Target, a thioredoxin domain-containing protein from Alphaproteobacteria: MNRRLFLSTASALLLTLSAGPIAIAAEDLVPGFNEAAAAGVPVLVHVTAPWCEVCQAQKPVVAKLVGNGDFASMKKFEVDYDSQKDVLQKLRVQSQSTMVLFKNGKEIDRSIGVSDPGEIEAFLRKAL

Starting design, a 63-residue minibinder: SREMTEIETQITMKMIEITGKMIYRIKKETGGKGPKAIREIRKLRRITRIMLPILHTLLRLLQ

This is the structural model for those sequences.
């Protein structure tokens, strides 16, 4: 009787541990990040704050480009500099206005403080 | 040196953050209008523009 309980308990625990480490290792940087990476689409992570004037200049340019034209498949995730410190630590981002670019789930470049529309577009094209 | 450049960058970014937050608060509280609000915002922008080069020079002297 106890051996059958141990085997069932051990099997459930092993399945939980296997799912647990996989889930922890696959934990999203932000909700939806792993899904976008698995779909093979380019990903932009944009670190902003409402008080950041450079960020406010970047937002309309990014919004116009991402999801349109050559960037139709690109996915954008916005990270708040003040309220999402855990995400900033994982990215090792120290500044608002940072754009981090991913291809196939791997970071390929980042920029800080770039607000010129042509420079933003050139930066995003690195992931295409 | 590379370490000095990183320290200067961190201080610069912190000054921009502090003054940006202060300007944002003034705009939220006053709408960014009126002679007092305009003066305080102008003062804060001038602090960033003038004080960063001075701080950079002082940091170079301390190396």

The site on the target comprised loop residues P50, W51 and C52, the helical E53 and V54 just after them, and nearby Y81, D82, Q94 to Q96 and I112 to V114. The starting design faced it mainly with helix 1, while R45 reached in from helix 2. All structures and binding effects described here were computed, and none was measured. Each candidate was made from, and compared with, the best design so far, called the template.

The first candidate carried K21→E in helix 1, and the predicted effect was negative. The lysine had rested against target W51 and formed a salt bridge with target D82. With glutamate there, the binder could not be placed reliably, plausibly because an attraction to D82 had become a repulsion.

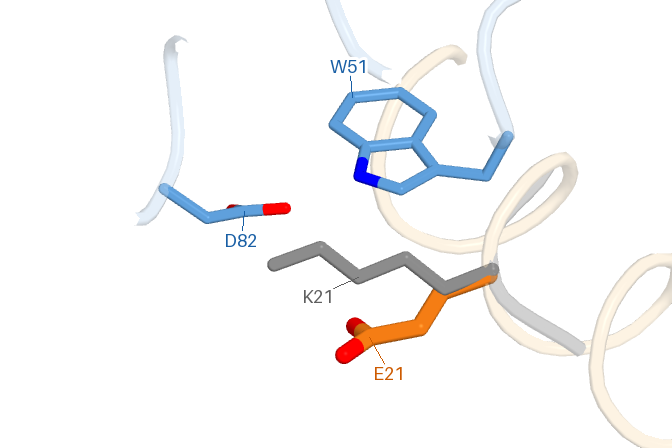
K21→E laid onto the template's pose beside target W51 and D82, with the old side chain in gray, the new one in orange and target residues in blue. In every panel, a dashed line is a polar contact in that particular model; the text goes by what most predictions agree on, which may be fewer bonds.

E17→K, one helical turn away, had a negative predicted effect. The glutamate had lain against target W51 and Y81 and hydrogen-bonded to Y81, although it sat near the like charge of target D82. Lysine removed that charge conflict but cannot accept a hydrogen bond, and the binding mode became uncertain. The bond to Y81 may have mattered more than the repulsion.

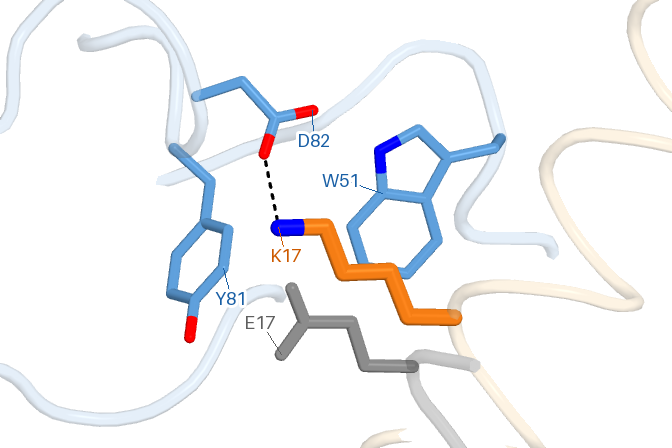
E17→K with target W51, Y81 and D82.

For G20→L, also in helix 1, the predicted effect was negative. The glycine had only grazed target W51. Leucine offered more hydrophobic surface to the ring, yet no dependable complex emerged, so a branched, nonpolar side chain may have been a poor fit for this space.

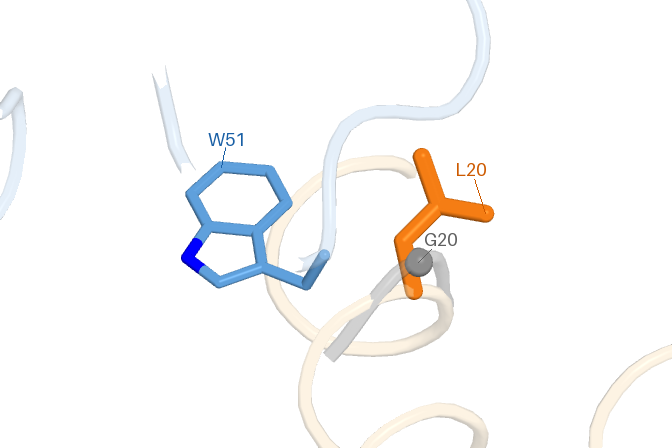
G20→L next to target W51.

The next candidate, E17→I, gave a negative predicted effect. Isoleucine could in principle lie against target W51 and Y81 as the glutamate had, but it has no polar group for the tyrosine hydroxyl. The model did not settle on a placement for this binder.

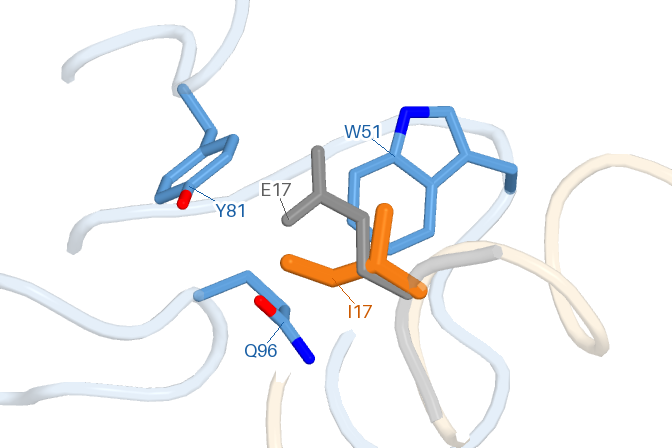
E17→I with target W51, Y81 and Q96.

With E17→R, the predicted effect was negative. Arginine is long and positive, and its side chain donates hydrogen bonds where glutamate accepts them. It probably could not take over the link to target Y81, and the pose was left in doubt.

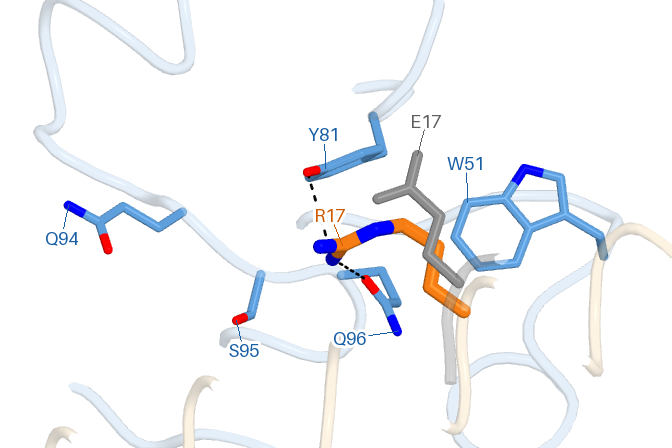
E17→R among target W51, Y81, Q94, S95 and Q96.

G20→L, K21→W and K27→R were combined in helix 1, with a negative predicted effect. The arginine kept the charge that had paired with target E53, but the tryptophan gave up the salt bridge to target D82 and, with the leucine, added bulk near target W51. No trustworthy arrangement was found. G20→L had already been unfavorable alone, so little could be learned about the other two mutations.

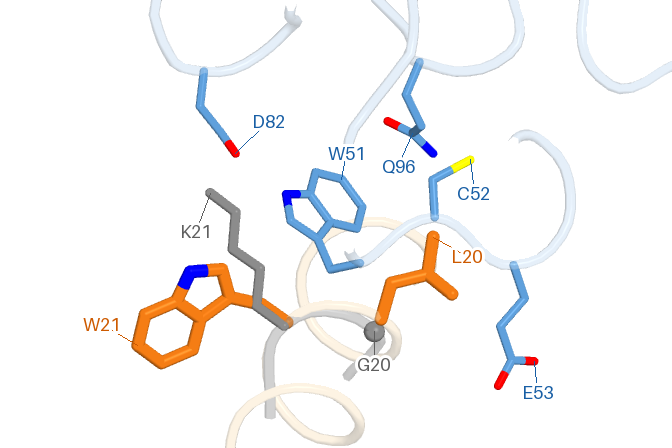
K21→W and G20→L laid onto the template's pose, with target W51, C52, E53, D82 and Q96.

The predicted effect of K21→D was negative. Aspartate put an acid where lysine had paired with target D82, and it had less chain to lay along target W51. As with glutamate, the binder's position became unclear, which suggested that negative charge was unwelcome here.

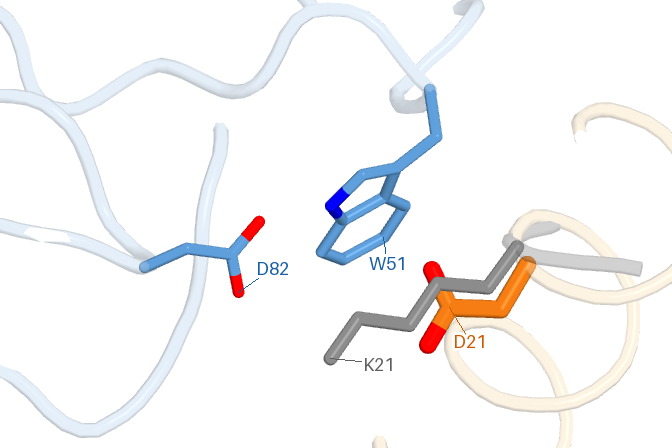
K21→D laid onto the template's pose near target W51 and D82.

I16→F, in helix 1, had a strongly positive predicted effect. The isoleucine had just brushed target Q96, and the phenylalanine made only light contact with Q96 and target W51. The clearer change was a turn away, where binder M13 now lay against Q96 and gained a backbone hydrogen bond with it. The ring may therefore have helped indirectly, by altering how the helix sat. This candidate became the template.

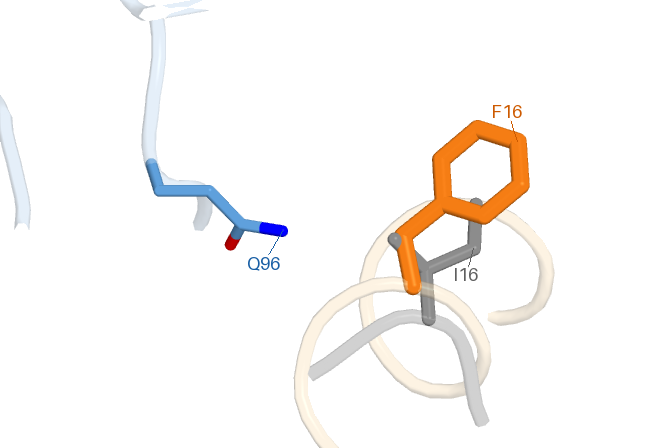
I16→F beside target Q96.

The following candidate combined F16→I and G20→Q in helix 1 with T48→L in helix 2, and the predicted effect was positive. Position 16, an isoleucine again, made no lasting contact. Q20 lay against target W51, C52 and E53 and hydrogen-bonded to the backbone of target E53 and V54. L48 lightly touched E53, whereas the threonine had stayed clear of the target.

The pose also shifted. Binder I23 met target E53, binder L52 met target V54, and binder H56 hydrogen-bonded to the backbone of target I112, while binder M13 lost its contacts with target Q96 and I112. Backbone groups at the start of a helix often lack partners, and a glutamine amide can satisfy them as leucine cannot. That made Q20 a plausible contributor, although no mutation of the three was isolated. All were carried into the new template.

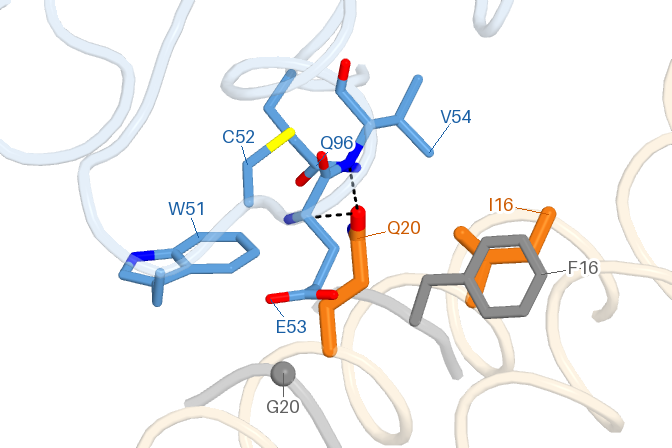
G20→Q and F16→I with target W51, C52, E53, V54 and Q96.

On this template, E17→D produced a negative predicted effect. The aspartate still touched target W51, but it hydrogen-bonded to target Q96 in place of target Y81. The charge was unchanged, so the likely problem was reach, since aspartate is one carbon shorter.

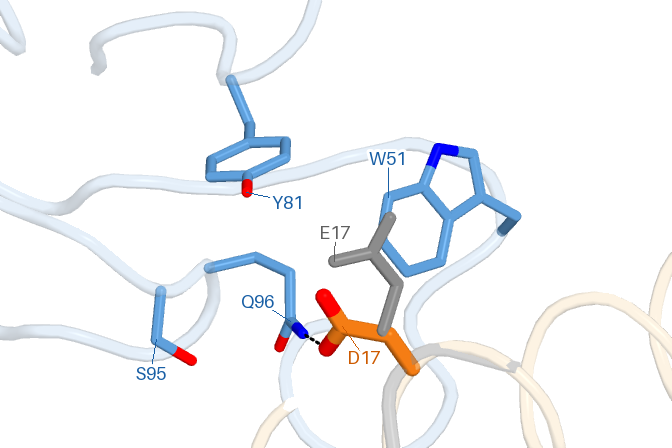
E17→D with target W51, Y81, S95 and Q96.

E17→I was then tried in the same background, where its predicted effect was strongly negative. The isoleucine sat against target W51 and Y81 but could not hydrogen-bond to the tyrosine. Binder Q20 also lost its contact with target C52 and its bonds to the backbone of target E53 and V54. Binder K21 regained a salt bridge with target D82, which did not compensate. E17 thus appeared to help hold helix 1 where Q20 could reach its partners.

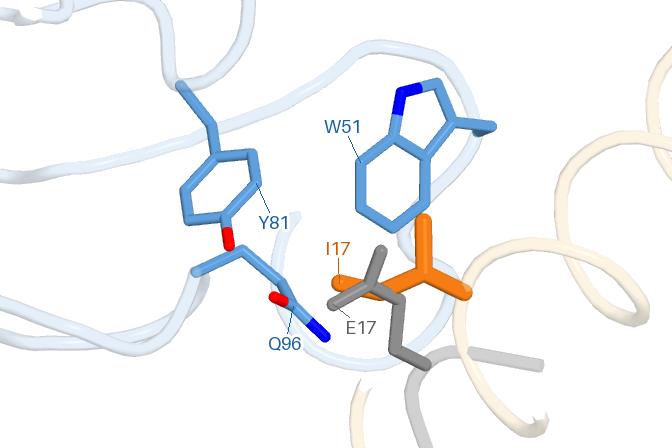
E17→I in the Q20 background, with target W51, Y81 and Q96.

In helix 2, R45→E had a negative predicted effect. The arginine had formed a salt bridge with target E53. The glutamate still touched that residue but brought a like charge close to it, the probable reason for the loss.

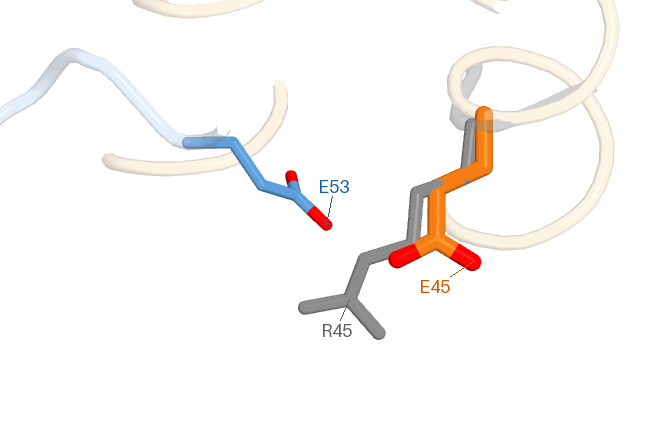
R45→E beside target E53.

The predicted effect was positive for T5→I, near the start of helix 1. Neither threonine nor isoleucine made a persistent contact with the target, so the contacts did not explain the gain. Isoleucine suits a helix somewhat better than threonine, but any benefit to the binder's own fold was conjecture. The mutation was kept in the template.

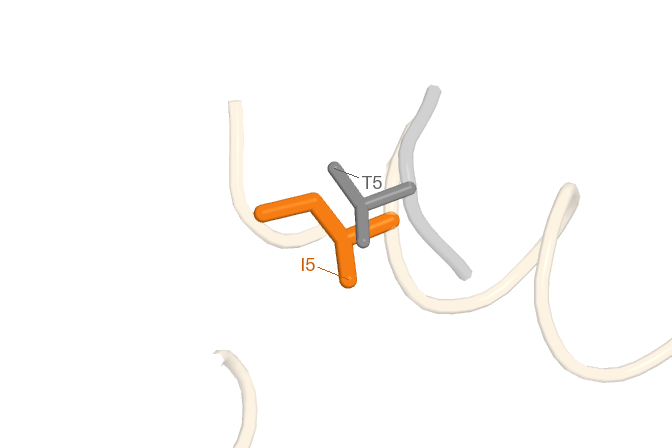
T5→I, with no target residue close enough to be drawn.

E8→A came out about neutral in its predicted effect. This helix 1 position stayed off the target with either side chain, so removing the charge had no evident bearing on the interface. The template kept E8.

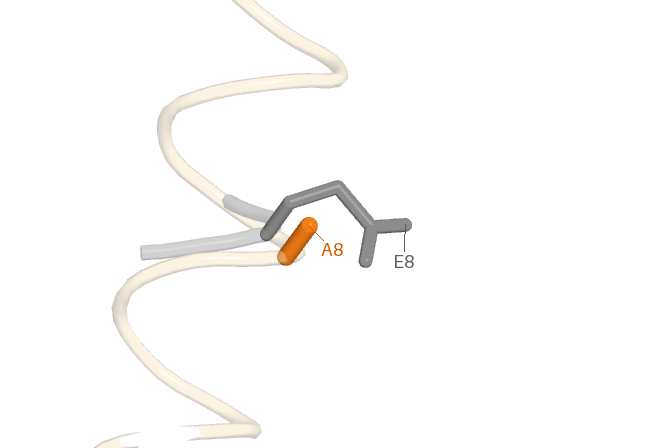
E8→A, with no target residue near enough to show.

For T57→I, in helix 2, the predicted effect was negligible. Neither residue engaged the target, even though the neighboring binder H56 did. The substitution that had helped at position 5 was therefore no general recipe, and T57 stayed.

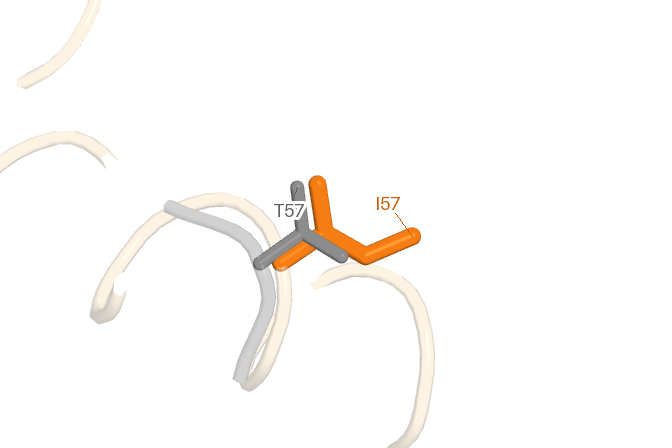
T57→I, with no target residue within drawing range.

A candidate with K21→M and K27→N in helix 1 and L52→T in helix 2 had a strongly negative predicted effect. Methionine preserved the contact that lysine had made with target W51. The shorter, uncharged asparagine lost the salt bridge to target E53, and the smaller, more polar threonine no longer reached target V54. These losses were the likelier causes, but the three mutations were not tested separately.

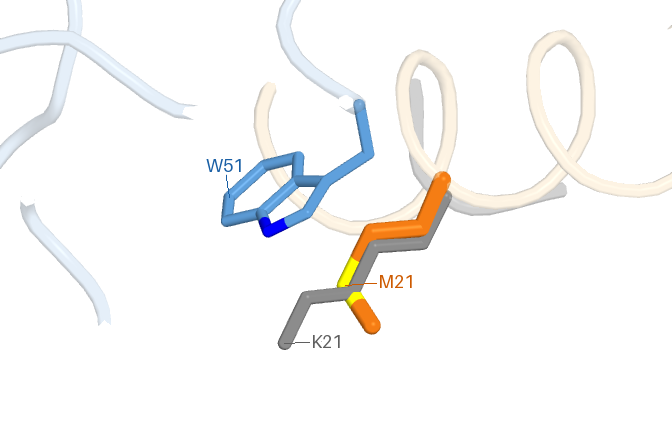
K21→M against target W51.

Together, E17→L, Q20→E and Y24→F gave a strongly negative predicted effect, and the binder could no longer be positioned with any certainty. Leucine removed the group that had bonded to target Y81. Glutamate replaced the amide that had bonded to the backbone of target E53 and V54, and it put a negative charge near E53. Phenylalanine kept a ring like the one that had rested on target W51, without the hydroxyl. The first two mutations looked the more disruptive, though their shares could not be told apart.

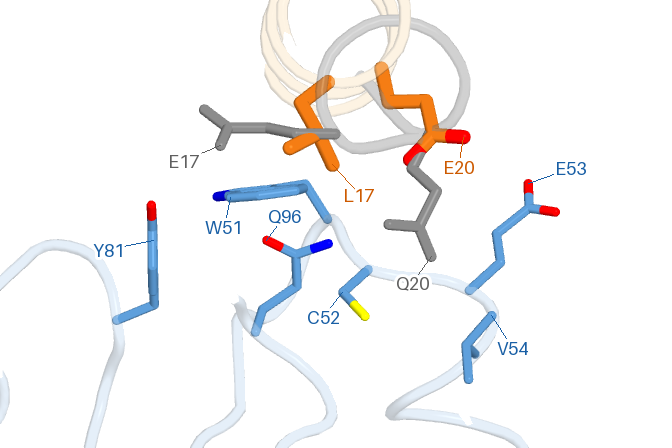
Q20→E and E17→L with target W51, C52, E53, V54, Y81 and Q96.

When E17→D was made on the template carrying I5, the predicted effect was negative. The aspartate stayed against target W51, lost both the contact and the hydrogen bond with target Y81, and bonded to target Q96 instead. Binder L48 settled against target E53, but this did not offset the loss. The result again pointed to the length of glutamate as well as its chemistry.

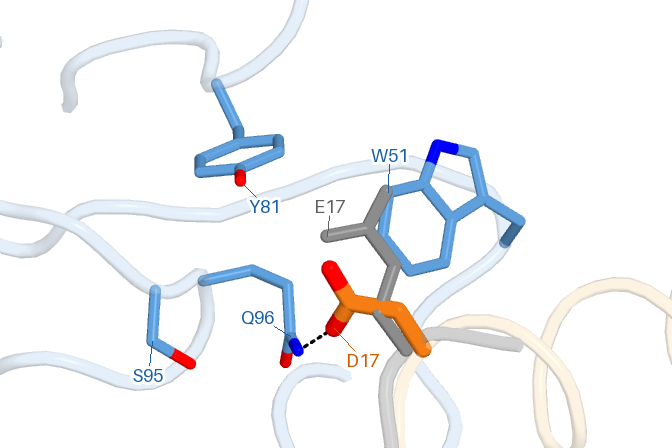
E17→D in the I5 background, with target W51, Y81, S95 and Q96.

The best design overall carried T5→I, G20→Q and T48→L. Its modelled interface was confident, and its predicted binding was far better than that of the starting design.

Final design: SREMIEIETQITMKMIEITQKMIYRIKKETGGKGPKAIREIRKLRRILRIMLPILHTLLRLLQ

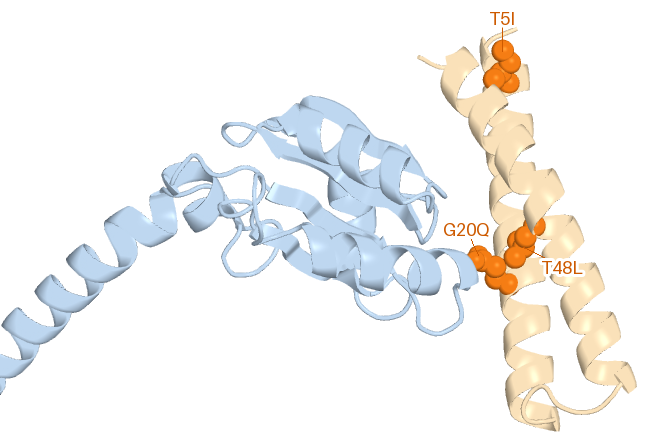
The whole final complex, with the target in pale blue, the binder in pale orange and the side chains that differ from the start as orange spheres.

Overall, the predictions favored a binder whose first helix surrounded target W51, using positions 17, 20, 21 and 24, and was located by well-placed hydrogen bonds. Position 17 called for a glutamate that could reach target Y81, as shorter, basic and hydrophobic replacements all did worse. At position 20 they favored glutamine, which bonded to the backbone of target E53 and V54, although it was only introduced alongside other mutations. Lysine at 21 and tyrosine at 24 lay against W51, and methionine at 13 touched target S95.

Around target E53, the predictions favored positive side chains, K27 and R45, with I23 providing nonpolar contact. Helix 2 completed the interface with L52 against target V54, L55 and L59 against target I112, and H56 bonded to the backbone of target I112 and G113. Of these four binder residues, only L52 was varied, and only in combination. The changes to avoid were acids at 21 or 45, leucine at 20 and any loss of E17. The predictions also cautioned against shortening K27 and L52 together, and against judging a mutation by its own contacts alone, since F16 and I5 each helped while making little or no contact with the target.